Student: The target is a 3-beta hydroxysteroid dehydrogenase from Actinomycetes, with this sequence: TDRRAVEALCEALTGSGKPLLVTSGTPGPEAEQAATEQTAPPTGSLAAGRFLTEELAMSFVDLGVRVSVIRLPRSVHGEADKHGFVPHMIAVAREKGFSAYVDGGGKRWCAVHQLDAARLYRLVVEQAPAGARVHAVGDGAIPARELAEVIGRHLDVPVKSIPATEAIDHFGFLGAILSMDHAVSSAATRERFGWEPAQPGLLADLAKGHYFA

The starting design is a 70-residue minibinder: MDSPFIFTFRYKGEDVVIFVPNAPGFDDDDDKREAFEEVMEDADDTDDPEEKFVKILAVISESLNSFFLL

Structure prediction before any mutation:
Amino acid sequence: TDRRAVEALCEALTGSGKPLLVTSGTPGPEAEQAATEQTAPPTGSLAAGRFLTEELAMSFVDLGVRVSVIRLPRSVHGEADKHGFVPHMIAVAREKGFSAYVDGGGKRWCAVHQLDAARLYRLVVEQAPAGARVHAVGDGAIPARELAEVIGRHLDVPVKSIPATEAIDHFGFLGAILSMDHAVSSAATRERFGWEPAQPGLLADLAKGHYFA
Amino acid sequence: MDSPFIFTFRYKGEDVVIFVPNAPGFDDDDDKREAFEEVMEDADDTDDPEEKFVKILAVISESLNSFFLL
């Protein structure tokens, strides 16, 4: 399991002072407020297992492992994104003949450009003290309807609302993800590392057309 | 095989370790794993820091797609 593997790795690195970057995922709050770097996701949530792995790794900071946790958002977008959720959304829209959003389309989606995330990994290696938890998030709160609209325009298909009860039938497991609000802040990360996303946001990147070629 | 990915590489005189959680189904695709290993070898040979981390991150984000699908 991931937890057993992290534990074994941290035991091997004990006392070494070597940087260990634990890749994780951003938590989704059940509340309306954006998740922060300090957010502990609820027990039973999709993020809970990864949070337990984060906590296990963090327990080795006092044992001489320079642990940093980097939480990646729902979309790490760019020209190399071949298998992420955005390619899946596009594939479903092509198959169904329309681009769907769930209910009012107000569920929020978080994203980061690949190049901005890569720069954050580099900054963490270079600068992070042991115990840092960071959010690789450029866009923290993209409404899902706006994603569906850009996709619909590029595919020249209608954009339609579907009820939450149809989301899994329409999108598969991605439908469960799209039914959940997932707003995430990276304010503390930006302040701590002087990190500012410099690349296009997700909607602008989609509009460039490379996802549709 | 439910093994996570562990990347170790040299960067500015340090051994850096990146842990990537297990991606369900990734181990069932030998071609994808082979392609993954080729990208990691290329990243290890890449001197430019930004280019190196871009290659590593592309592999990391591809590995994580299945995790968000849990």

Where does it sit?

Tutor: Every structure and binding outcome here is a computational prediction, not an assay result. The binder's second strand pairs with a target strand, making backbone hydrogen bonds from Val17 and Phe19 to target Pro19, Leu21 and Thr23. Its second helix lays Phe53, Val54 and Leu57 against the target helix bearing Ala118 and Tyr121, then reaches the target loop around His83. Binder Lys12, Glu14 and Asp15 form salt bridges with target Glu126, Arg66 and Lys18, respectively.

Student: Call the best design so far the parent. What does Asp15Tyr/Asn65His/Leu69Ile do to it?

Tutor: Predicted binding is about the same, so the parent stays. Tyr15 still touches target Lys18 but cannot form the salt bridge. In the binder's tail, His65 loses asparagine's hydrogen bond to the backbone of target His83, and Ile69 lets go of target Phe85. The contacts don't explain why these losses cost so little.

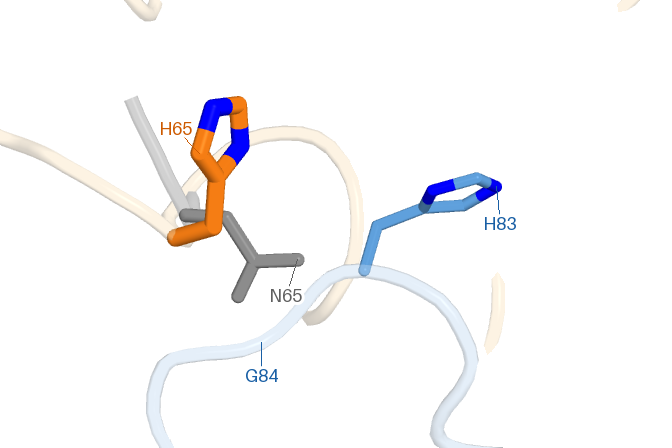
Asn65His near target His83 and Gly84, with the old side chain gray, the new one orange and target residues blue. Only one of the repeated predictions is pictured each time, with dashes for its possible hydrogen bonds; the text counts only contacts that most of the models share.

Student: What about Pro24Gly?

Tutor: This mutant ranks better and becomes the parent. Neither residue at this loop position makes lasting contact with the target, so the effect is presumably indirect, perhaps because glycine frees a backbone that proline restricts. Elsewhere, binder Ile18 meets target Leu21, binder Lys32 meets target His83, and binder Ser61 hydrogen-bonds to target Gln114, while a few other contacts disappear.

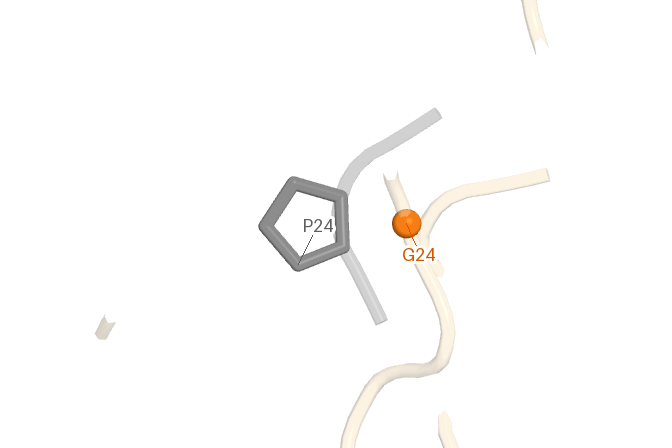
Pro24Gly, with no target residue near enough to draw.

Student: How does Ala58Thr fare?

Tutor: Computed binding goes down. Both residues, on the second helix, only graze target Ala80, but binder Glu62 loses its hold on target Lys82. Threonine's branched side chain suits helices less well than alanine, which may unsettle this stretch.

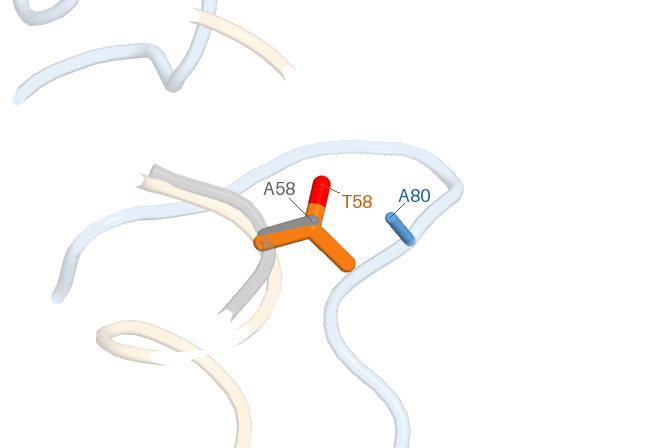
Ala58Thr beside target Ala80.

Student: And Asp15Ser/Ile60Leu/Asn65Tyr?

Tutor: Predicted affinity is far lower. Ser15 gives up the salt bridge to target Lys18, Leu60 keeps target Tyr121 but loses target Leu72, and Tyr65 rests against target His83 without the hydrogen bond to its backbone. Similar polar losses at binder positions 15 and 65 are tolerated in the earlier mutant, so Leu60's shape or Tyr65's bulk may matter, but neither is isolated.

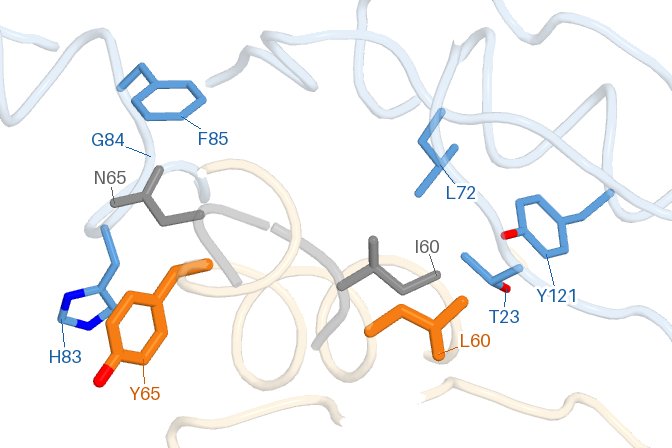
Asn65Tyr and Ile60Leu among target Leu72, His83, Phe85 and Tyr121.

Student: What happens with Glu62Asp?

Tutor: It is inferior to the parent by the score. From the second helix, Glu62 hydrogen-bonds to target His83 and to the backbone of target Lys82. Asp62 still touches that histidine but makes neither bond. The charge is unchanged, so being one carbon shorter is the likely problem.

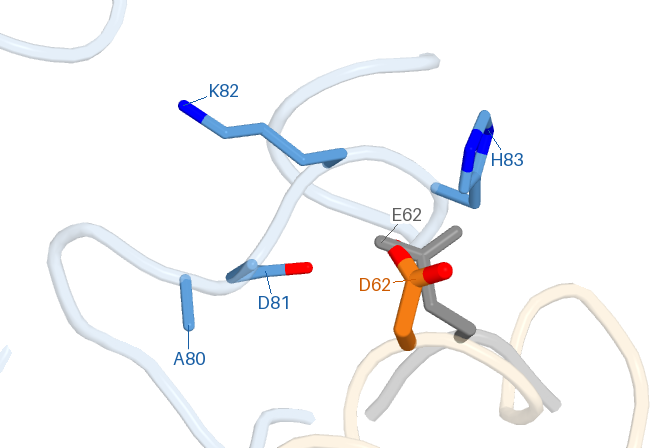
Glu62Asp by the target loop from Ala80 to His83.

Student: What does Leu70Met do?

Tutor: Predicted binding is weaker. The binder's terminal residue trades faint contact with target Leu46 and Arg50 for faint contact with target Phe173, which explains little. Farther off, binder Ile18 leaves target Leu21, and binder Glu62 loses its bond to target Lys82.

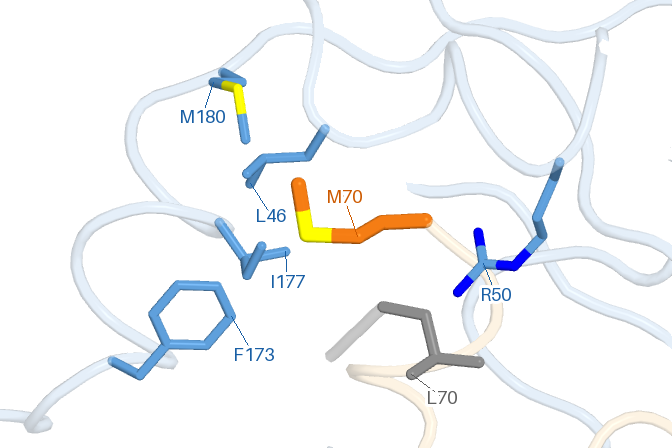
Leu70Met near target Leu46, Arg50 and Phe173, with the old binder laid onto the new pose.

Student: How about Lys32Asn?

Tutor: The mutant ranks worse. Lys32 reaches from the binder's first helix to lie against target His83, and the shorter asparagine finds no stable partner on the target. The hydrogen bonds from binder Ser61 to target Gln114 and from binder Glu62 to target Lys82 also vanish, so lysine may help seat this region.

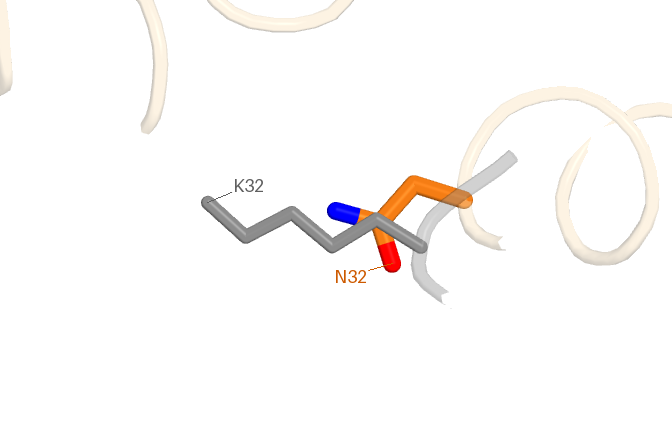
Lys32Asn, with the old binder laid onto the new pose and no target residue near enough to draw.

Student: And Glu62Gln?

Tutor: Predicted affinity is lower. Glutamine keeps the hydrogen bond to target His83 but loses target Lys82, and binder Ser61 no longer bonds to target Gln114. Aspartate preserves the charge and glutamine the length, yet both fall short, suggesting that this position needs the two together.

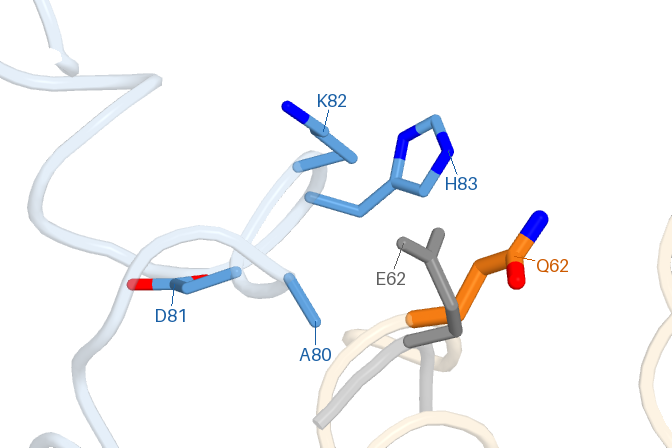
Glu62Gln with target Ala80, Asp81, Lys82 and His83.

Student: Where does Val17Thr/Lys32Leu/Phe68Ala come out?

Tutor: By the score, it is inferior. Thr17 preserves the strand pairing but loses target Leu13, and Leu32 does not hold target His83. Ala68 gives up the ring's contacts with target Arg74 and Phe85, while its backbone hydrogen-bonds to target Arg50. Losing binder Lys32 is a plausible cause, given Lys32Asn, though this mutant cannot apportion blame.

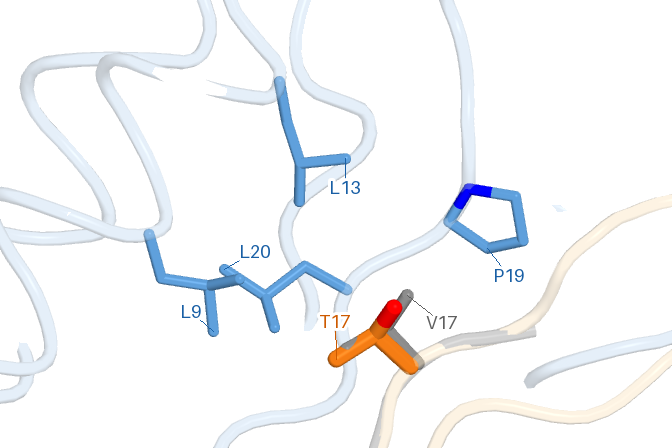
Val17Thr among target Leu9, Leu13, Pro19 and Leu20.

Student: What is the effect of Glu14Gln?

Tutor: Computed binding goes down. This second-strand residue still sits against target Pro19, but its salt bridge to target Arg66 becomes an ordinary hydrogen bond. A neutral amide probably attracts arginine less than a carboxylate does.

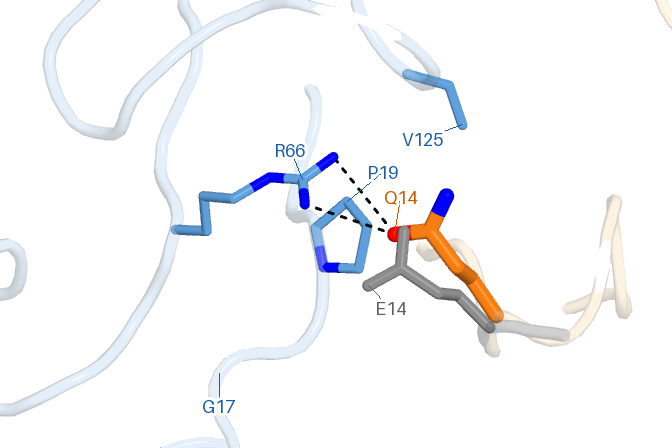
Glu14Gln near target Pro19 and Arg66.

Student: What about Pro4Thr/Glu14Asp/Leu69Val?

Tutor: That mutant ranks far worse. Thr4 adds a hydrogen bond to target Asp2, but the shorter Asp14 scarcely reaches target Pro19 and Arg66, and Val69 only brushes target Phe173, which leucine lies against. The lost salt bridge fits the Glu14Gln result, although any of the three substitutions could contribute.

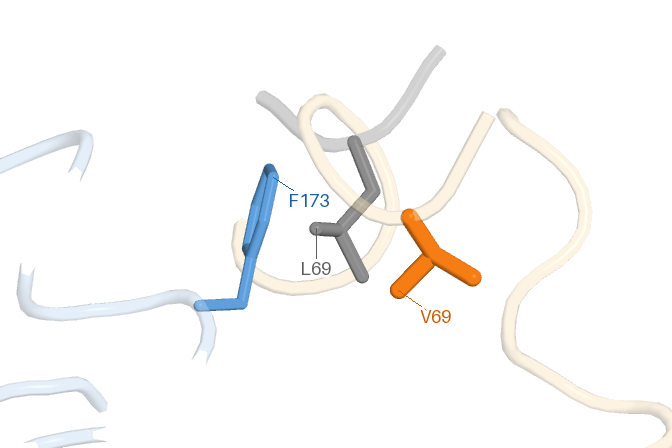
Leu69Val beside target Phe173.

Student: How does Glu50Tyr compare?

Tutor: Its predicted binding is weaker. On the second helix, Glu50 only skims target Arg122, whereas tyrosine lies against target Ala118 and Arg122 and hydrogen-bonds to that alanine's backbone. However, the binder shifts, and its Ile18, Phe19 and Lys32 lose contact with target Leu21, Asp2 and His83, respectively. The bulky ring seems to gain locally at the expense of the wider fit.

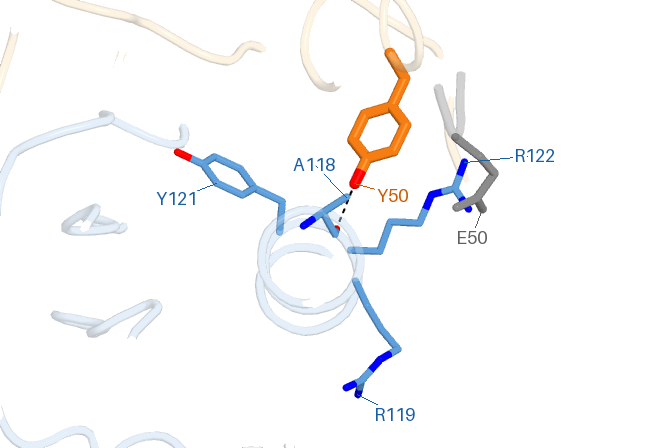
Glu50Tyr near target Ala118 and Arg122, with the old binder laid onto the new pose.

Student: And Val17Thr/Leu57Val/Phe68Ala?

Tutor: Predicted binding is stronger, and all three substitutions join Pro24Gly in the parent. Thr17 again keeps the strand pairing, and Ala68 again trades ring contacts for a backbone bond to target Arg50. Val57 retains target Ala117, Ala118 and Tyr121 and adds target Gln114, while binder Val54 gains target Ala118. A smaller hydrophobic residue may let the helices nest more closely. Still, the earlier mutant with Val17Thr/Phe68Ala differs at both positions 32 and 57, so Val57 cannot take sole credit.

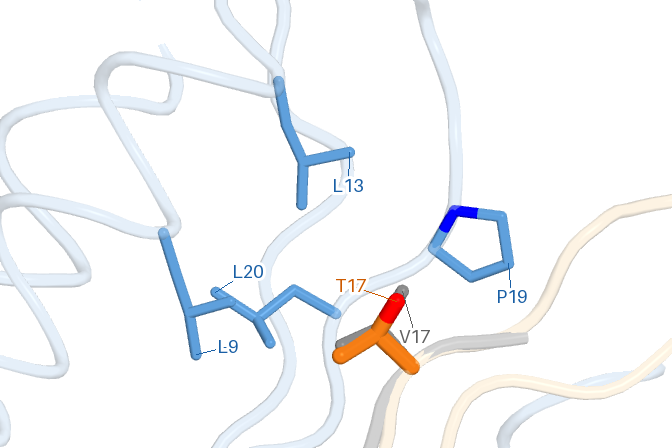
Val17Thr with target Leu9, Leu13, Pro19 and Leu20.

Student: What happens with Phe19Ala/Asp29Asn/Phe67Leu?

Tutor: Computed binding is essentially level, so the parent is kept. Ala19 loses the ring's contacts with target Asp2, Val6, Leu9 and Val22, but keeps every backbone hydrogen bond. Binder loop position 29 stays off the interface, and Leu67 picks up target Phe173. Either the backbone does most of the work at position 19, or gains elsewhere offset the missing ring.

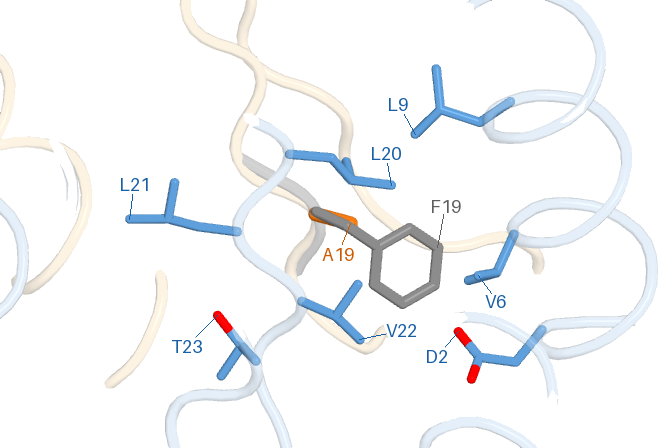
Phe19Ala among target Asp2, Val6, Leu9 and the strand from Leu20 to Thr23.

Student: How does Tyr11Lys/Phe53Gln/Val57Leu fare?

Tutor: Predicted affinity is much lower. Lys11, on the first strand, forms a salt bridge with target Glu126 but loses target Arg122. Gln53 offers a hydrogen bond to that arginine in place of phenylalanine's packing across target Tyr121, Arg122 and Val125, and Leu57 loses target Gln114. The new polar bonds probably cannot replace the aromatic cover over this helix, though the three effects are not separated.

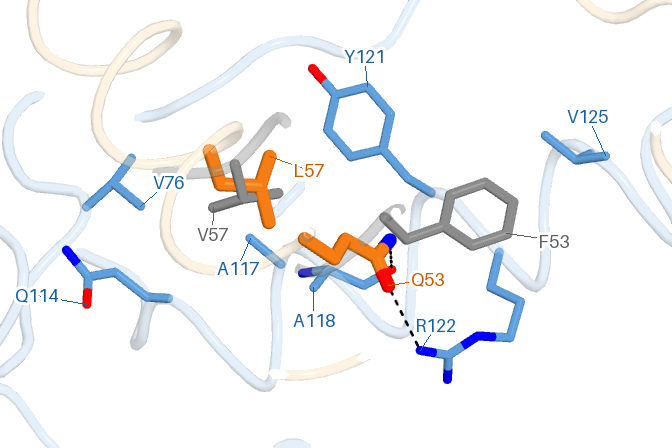
Val57Leu and Phe53Gln against target Gln114, Ala118, Tyr121, Arg122 and Val125.

Student: Which design is best overall?

Tutor: The one carrying Val17Thr/Pro24Gly/Leu57Val/Phe68Ala. It ranks far better than the start, and its interface is predicted with confidence. Its sequence is: MDSPFIFTFRYKGEDVTIFVPNAGGFDDDDDKREAFEEVMEDADDTDDPEEKFVKIVAVISESLNSFALL

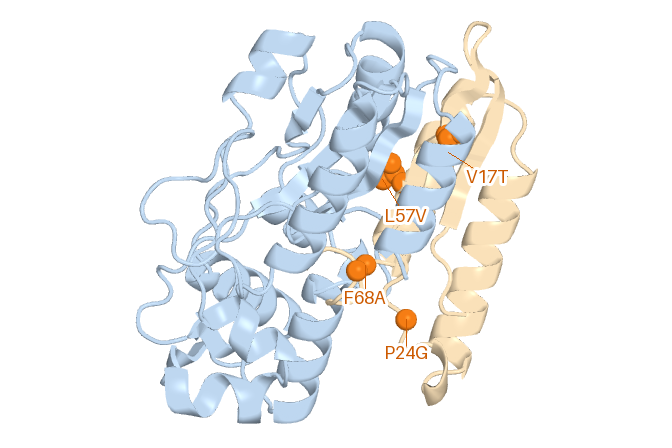
The final complex, with the target pale blue, the binder pale orange and side chains that differ from the start as orange spheres.

Student: So what does this target want from a binder?

Tutor: The predictions favor a strand that pairs with target Pro19, Leu21 and Thr23 through the backbone of binder positions 17 and 19, where the side chains seem to have some latitude. Over the target helix around Tyr121, they favor aromatic Tyr11 and Phe53 with a compact hydrophobic residue at 57, though that evidence comes from combined substitutions.

Single substitutions support glutamate at binder position 14 for target Arg66, glutamate at 62 for target Lys82 and His83, and lysine at 32 for that same histidine. They also favor glycine over proline in the binder's loop at 24, and leucine over methionine at 70.

The predictions argue against shortening or neutralizing those glutamates, placing tyrosine at binder position 50 or threonine at 58, and trading aromatic packing for polar bonds. An added contact seems worthwhile only if the rest of the interface stays seated.